# Reading substitutions in a nanobody against an HPt domain protein

An isoleucine offers its hydrophobic side chain from a helix of the target, an HPt domain-containing protein from Sphingomonadales. Alanines and charged residues surround it at the site considered here. All structures and binding effects below, however plausible, are computed predictions rather than measurements.

Target sequence: MDDRLAHLRARFIARCRAELAIIEADDISDQDLQHIVHRIAGMAGTVGLKELGIAAAHLEEALRRGDRIAATRLAFLEALRTITSDNS

Starting nanobody: EVQLLESGGGEVQPGGSLRLSCAASGFTGDIKTMSWYRQAPGKQREWVSTITRGGITFYAESVKGRFTISRDNAKNTLYLQMSSLRAEDTAVYYCATGKGYSPLGEEEDVDYWGQGTLVTVKP

Computed backbone of the complex, before any changes:
Amino acid sequence: MDDRLAHLRARFIARCRAELAIIEADDISDQDLQHIVHRIAGMAGTVGLKELGIAAAHLEEALRRGDRIAATRLAFLEALRTITSDNS
Amino acid sequence: EVQLLESGGGEVQPGGSLRLSCAASGFTGDIKTMSWYRQAPGKQREWVSTITRGGITFYAESVKGRFTISRDNAKNTLYLQMSSLRAEDTAVYYCATGKGYSPLGEEEDVDYWGQGTLVTVKP
């Protein structure tokens, strides 16, 4: 059971790394970002990435309200960079 | 109607090269990601590579450094340049696309598949 969770977490992180690259290329709309953020907010807690999940939920709400998007986006990207850091 | 049509498959010797194409038609909006998958006889279909509309590329480890994905947005055509081919690359290769961003080949995100084109690398 623990190795199944570890595999799920590794695949989640790999997708997050790819999504970070897409977001940093700065060629997506707020709507596209909303879809990415929604997926991450929904899954991060399951795989034990609580800080990322909180940051994603804050950005998701900011995108929905049209308020504080820049600040919450920065916090979300920092959380993404933290969990996707390459040690190699 | 939406269609994906692969071409370029064939037989090749080990170490050889092939270029696959996938023509996309019938789409009414931006195709955000396009991907290649492959299925060897008796195996599960596996993701090979993805390219975004903006040109960002992703590769499975098994093909990294040997395969190059590209796309021509004006022609709505996806390419896979394959080099240093090995026997384990023998498979039917499929073009795929779907809604949103699916950078690492999540099959549940695929809405449209092509018919496939066979690549055979002789032993």

Numbering runs sequentially along each chain and follows no antibody scheme. The isoleucine is target Ile22. Each mutant is built from and compared with the current lead, initially the starting nanobody.

## Leucine in place of Ile56

Problem: Does moving a side-chain branch in the binder's CDR2 matter?

Solution: The modelled interface improves greatly, and this mutant becomes the current lead. Isoleucine touches only target Ala25, whereas leucine also reaches Ala21 and Ile22, probably covering this nonpolar patch better. Binder Tyr101 gains a hydrogen bond to target Asp26, while binder Phe58 loses contact with target Ile22.

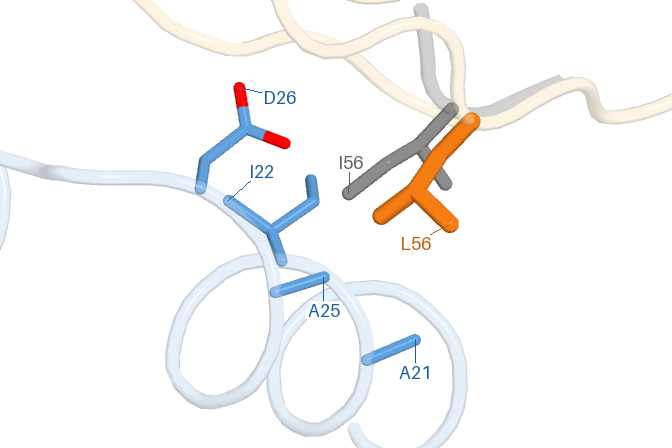
Leucine (orange) in place of Ile56 (gray), with target Ala21, Ile22, Ala25 and Asp26 in blue. Throughout, dashed lines are the polar contacts of just the one model drawn; the text counts only contacts that most of the models share.

## Tryptophan in place of Pro103

Problem: What does a large aromatic ring do here in CDR3?

Solution: It is expected to hurt badly. Proline rests against target Ala18 and Ile22, but the mutant cannot be placed reliably. Tryptophan may be too bulky to lie against this helix.

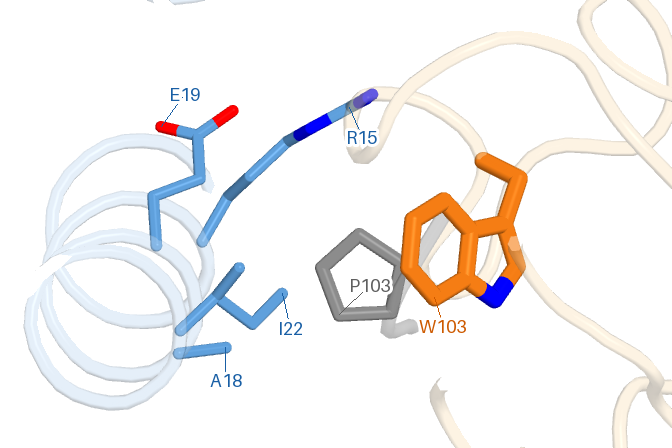
Tryptophan in place of Pro103, overlaid on the earlier pose beside target Arg15, Ala18, Glu19 and Ile22.

## Threonine in place of Tyr101

Problem: How does a smaller hydroxyl-bearing residue fare in CDR3?

Solution: It underperforms severely in silico. Tyrosine contacts target Ile22, Ile28 and Asp32 and hydrogen-bonds to Asp26. Threonine yields no dependable binding geometry, presumably lacking the ring's reach and surface.

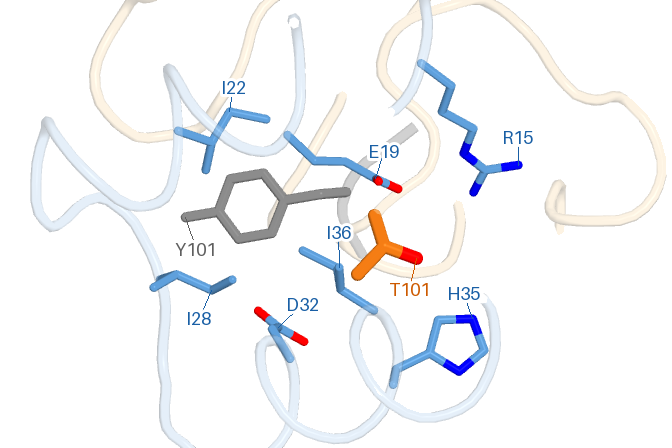
Threonine in place of Tyr101, with target residues including Ile22, Ile28 and Asp32.

## Tyrosine in place of Gly100

Problem: What follows when this CDR3 glycine acquires a ring?

Solution: The mutant outperforms the current lead in silico and replaces it, keeping Leu56. Glycine has no lasting contact, while tyrosine lies against target His35. The added ring contact plausibly extends the interface.

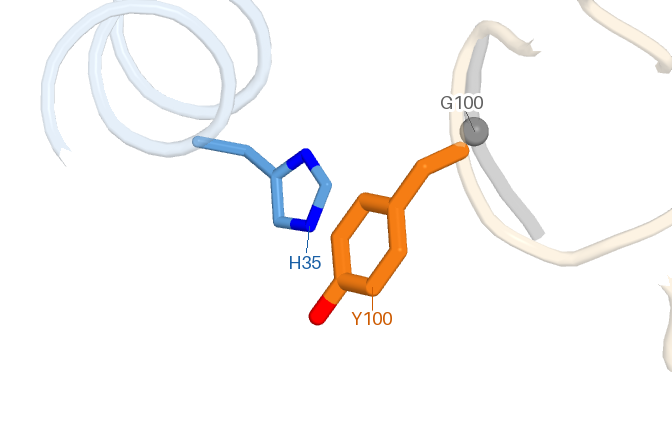
Tyrosine in place of Gly100, beside target His35.

## Glycine in place of Leu104

Problem: How does removing this CDR3 side chain affect the design?

Solution: The modelled interface deteriorates. Leucine covers target Ala14, Arg15 and Ala18, whereas glycine holds none of them, probably leaving nonpolar surface exposed. Binder Glu106 also stops touching target Arg15.

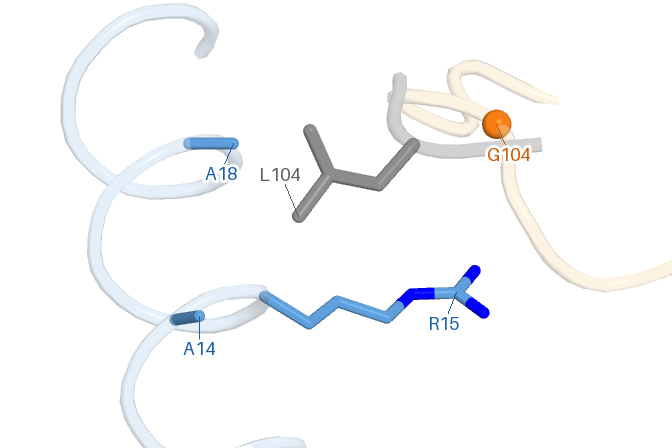
Glycine in place of Leu104, with target Ala14, Arg15 and Ala18.

## Asparagine in place of Lys32

Problem: What is the effect of a neutral amide in CDR1?

Solution: This substitution is expected to hurt. The salt bridge between binder Lys32 and target Asp32 gives way to a hydrogen bond, likely a poorer match for the carboxylate.

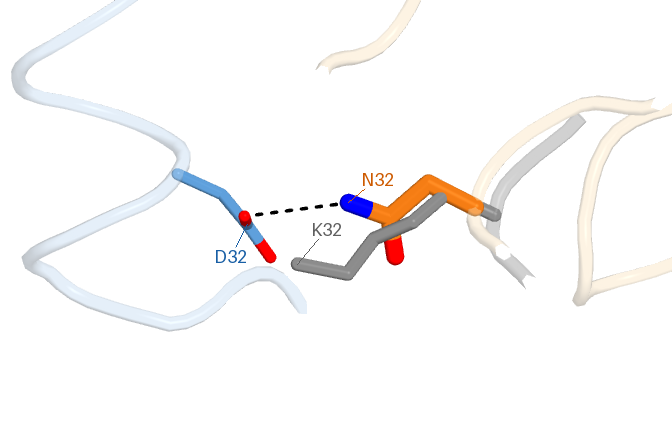
Asparagine in place of Lys32, beside target Asp32.

## Aspartate in place of Glu106

Problem: Does shortening this CDR3 acid change anything?

Solution: The mutant performs about equally in silico, so the current lead stays. Glutamate rests against target Arg15, and aspartate forms a salt bridge with it. The contacts do not explain why this brings no gain.

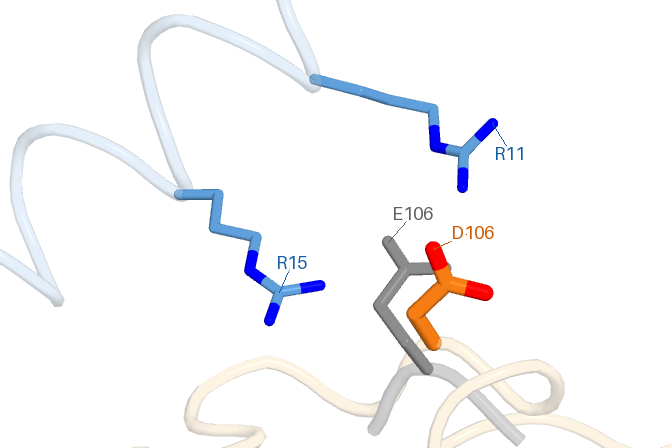
Aspartate in place of Glu106, with target Arg11 and Arg15.

## Aspartate in place of Lys32

Problem: What happens when this CDR1 charge is reversed?

Solution: The mutant underperforms in silico. An acid now sits near target Asp32, exchanging a salt bridge for probable repulsion. Binder Tyr100 and Tyr101 rearrange their contacts, and binder Arg53 loses its hydrogen bond to the target's Asp27 backbone.

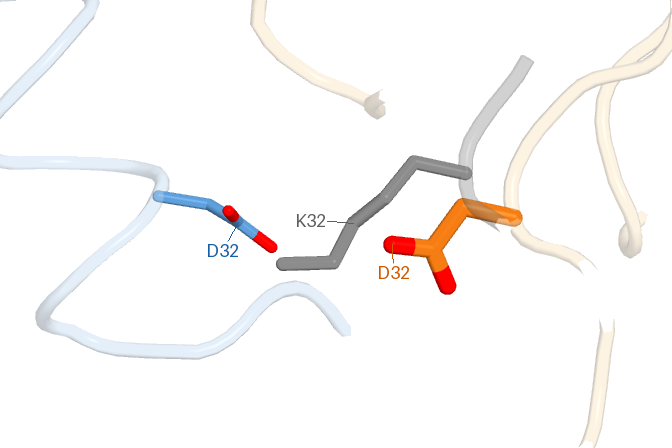
Aspartate in place of Lys32, beside target Asp32.

## Serine in place of Gly98

Problem: What does a small side chain early in CDR3 do?

Solution: The modelled interface is essentially unchanged, and serine is not carried forward. Neither residue steadily touches the target, which may explain the indifference.

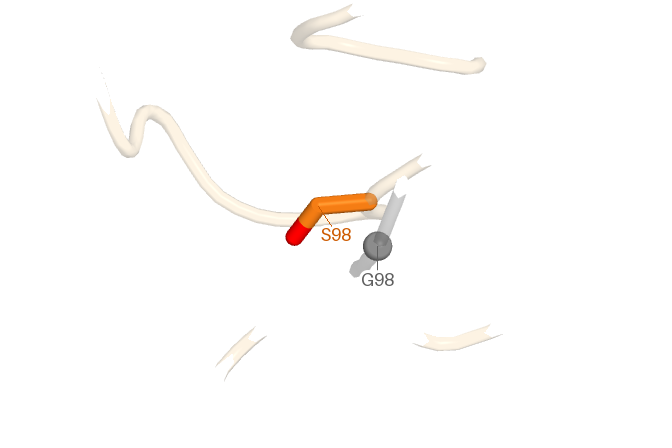
Serine in place of Gly98, with no target residue near enough to draw.

## Aspartate in place of Thr52

Problem: How does the design respond to an acid in CDR2?

Solution: The modelled interface deteriorates sharply. Threonine sits against target Ile22, and with aspartate no convincing complex emerges. Burying a charge against a hydrophobic side chain is a likely cause.

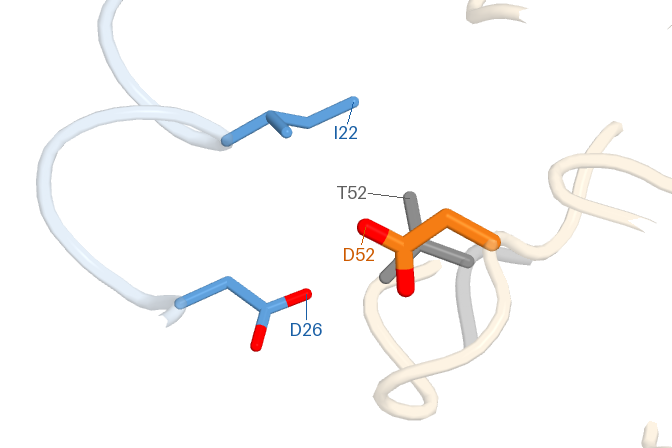
Aspartate in place of Thr52, with target Ile22 and Asp26.

## Histidine in place of Lys32

Problem: How does an imidazole compare with the amine in CDR1?

Solution: It underperforms by a wide margin in silico. Histidine touches and hydrogen-bonds to target Asp32, but the salt bridge is gone. Being shorter and mostly neutral, it probably cannot stand in for lysine.

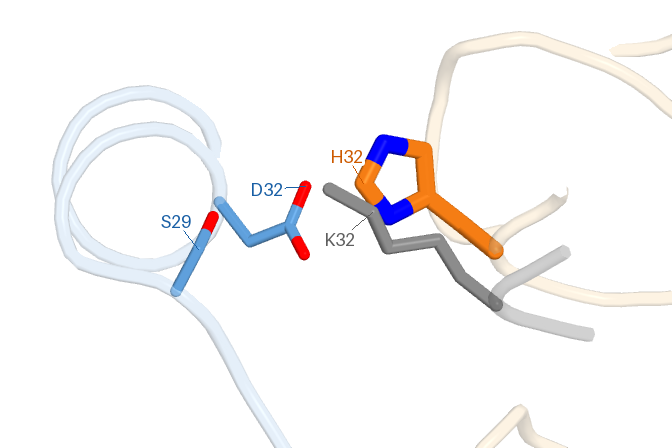
Histidine in place of Lys32, with target Ser29 and Asp32.

## Lysine in place of Tyr101

Problem: What does a long, positive side chain do here in CDR3?

Solution: It is expected to hurt greatly. The backbone hydrogen bond to target Arg15 survives, but the side chain leaves target Ile22, Ile28 and Asp32 for His35 and Ile36, near positive Arg39. Binder Asp109 also loses its salt bridge to target Arg15. Lost ring packing and repulsion may both contribute.

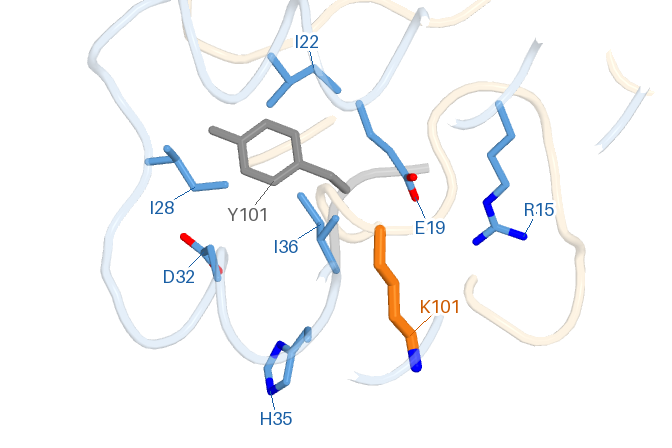
Lysine in place of Tyr101, with target residues including Ile22, Ile28, His35 and Ile36.

## Arginine in place of Ser102

Problem: How does added length and charge fare in mid-CDR3?

Solution: The modelled interface deteriorates markedly. Serine only grazes target Arg15, whereas arginine presses against target Arg39, where like charges probably repel. Binder Arg53 loses its hydrogen bond to target Asp27, and binder Asp109 its salt bridge to target Arg15.

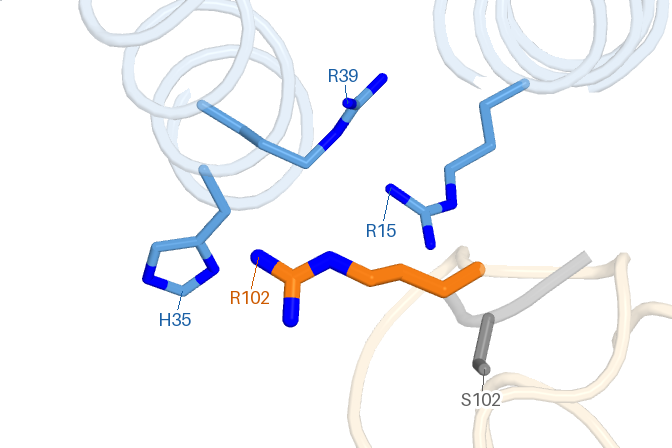
Arginine in place of Ser102, with target Arg15, His35 and Arg39.

## Isoleucine in place of Pro103

Problem: What comes of a branched hydrophobic residue at this CDR3 position?

Solution: In silico, it underperforms heavily. Isoleucine keeps target Ala18 and Ile22 and adds Glu19, and binder Leu56 regains target Ala25. However, packing is lost between binder Lys32 and target Asp32, and between binder Tyr100 and target His35. Proline's compact, rigid ring may set the loop's shape.

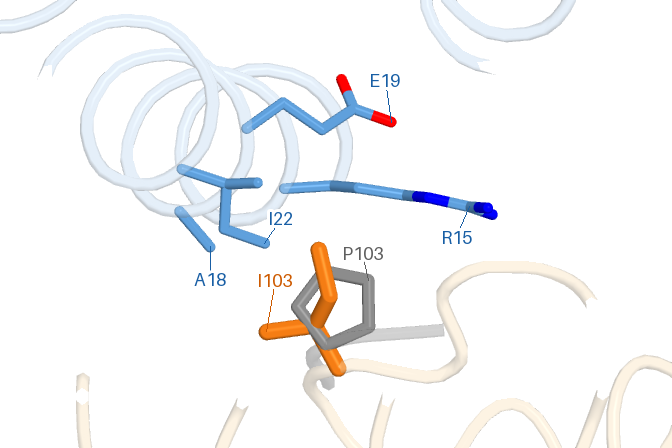
Isoleucine in place of Pro103, with target Arg15, Ala18, Glu19 and Ile22.

## Leucine in place of Lys32

Problem: What if this CDR1 side chain is purely aliphatic?

Solution: The substitution is expected to hurt severely. Leucine still touches target Asp32 but cannot pair with its charge. Binder Arg53 picks up a salt bridge to that aspartate, apparently without compensating.

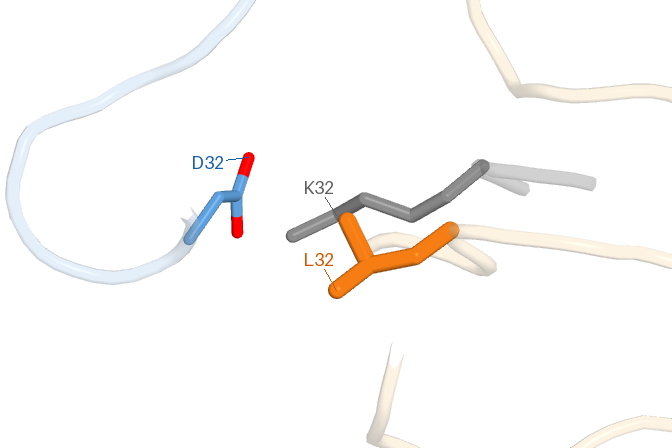
Leucine in place of Lys32, beside target Asp32.

## Lysine in place of Pro103

Problem: How does a flexible, charged residue fare at this point in CDR3?

Solution: The modelled interface deteriorates drastically. Proline's fit against target Ala18 and Ile22 gives way to an uncertain placement of the binder. Lysine may loosen the loop while bringing charge to a nonpolar patch.

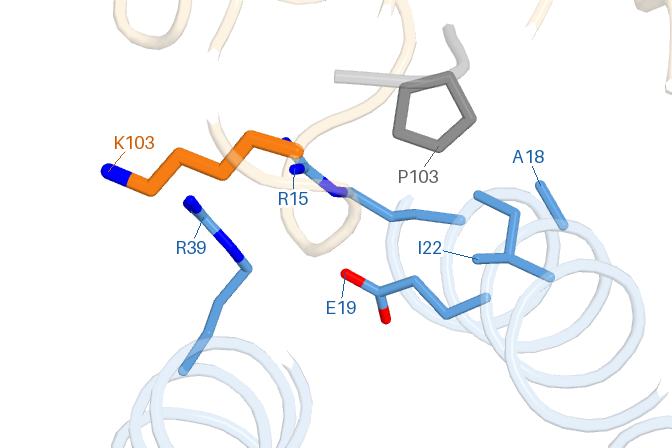
Lysine in place of Pro103, overlaid on the earlier pose near target Ala18, Glu19, Ile22 and Arg39.

## Phenylalanine in place of Lys32

Problem: What does a nonpolar ring do here in CDR1?

Solution: The mutant greatly underperforms in silico. Phenylalanine touches target Asp32 without the salt bridge, probably a central loss. Binder Tyr101 also loses target Ile28, and binder Glu106 loses target Arg15.

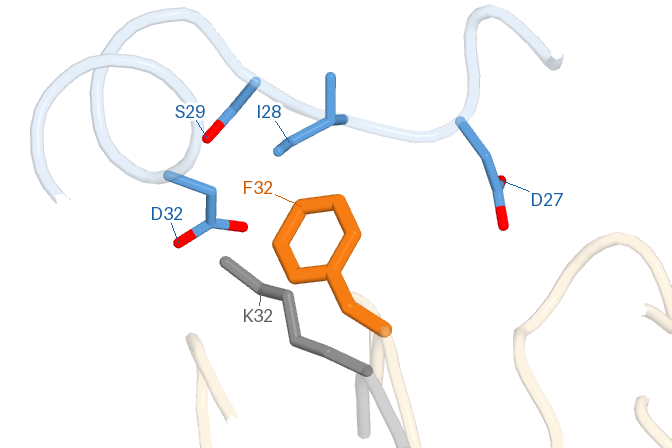
Phenylalanine in place of Lys32, with target Asp27, Ile28, Ser29 and Asp32.

## The final design

The best design carries leucine in place of Ile56 and tyrosine in place of Gly100. It far outperforms the starting nanobody in silico, and its interface is predicted with moderate confidence.

Final sequence: EVQLLESGGGEVQPGGSLRLSCAASGFTGDIKTMSWYRQAPGKQREWVSTITRGGLTFYAESVKGRFTISRDNAKNTLYLQMSSLRAEDTAVYYCATGKYYSPLGEEEDVDYWGQGTLVTVKP

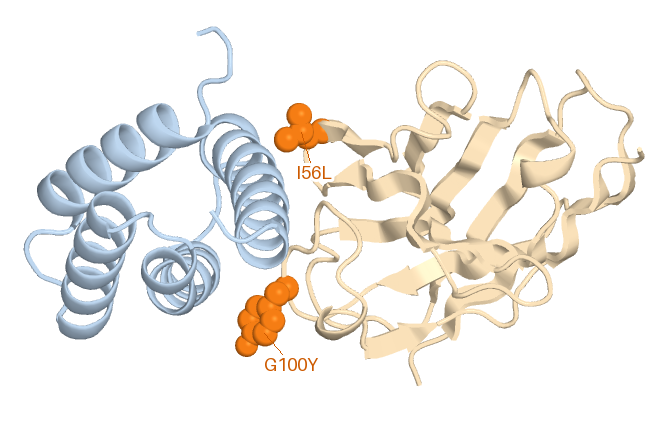
The final complex, with the target pale blue, the binder pale orange, and binder Leu56 and Tyr100 as orange spheres.

## What this target wants

The predictions favor close, uncharged packing along the target helix from Ala14 to Ile22, supplied by binder Thr52, Leu56, Pro103 and Leu104. Binder Phe58 also lies there but is untested. They favor tyrosines at binder positions 100 and 101, the first against target His35 and the second spanning target Ile22, Ile28 and Asp32.

At binder position 32, lysine paired with target Asp32 beats every alternative modelled. Charge alone does not explain the order, since aspartate, like asparagine, costs less than histidine, leucine or phenylalanine. Binder acids face the target's Arg15 and Arg39, with either glutamate or aspartate tolerated at binder position 106.

In the binder, the predictions argue against an acid at position 52, positive charge at 101 or 102, shrinking Tyr101 or Leu104, and replacing Pro103, even with a residue that itself touches more of the target.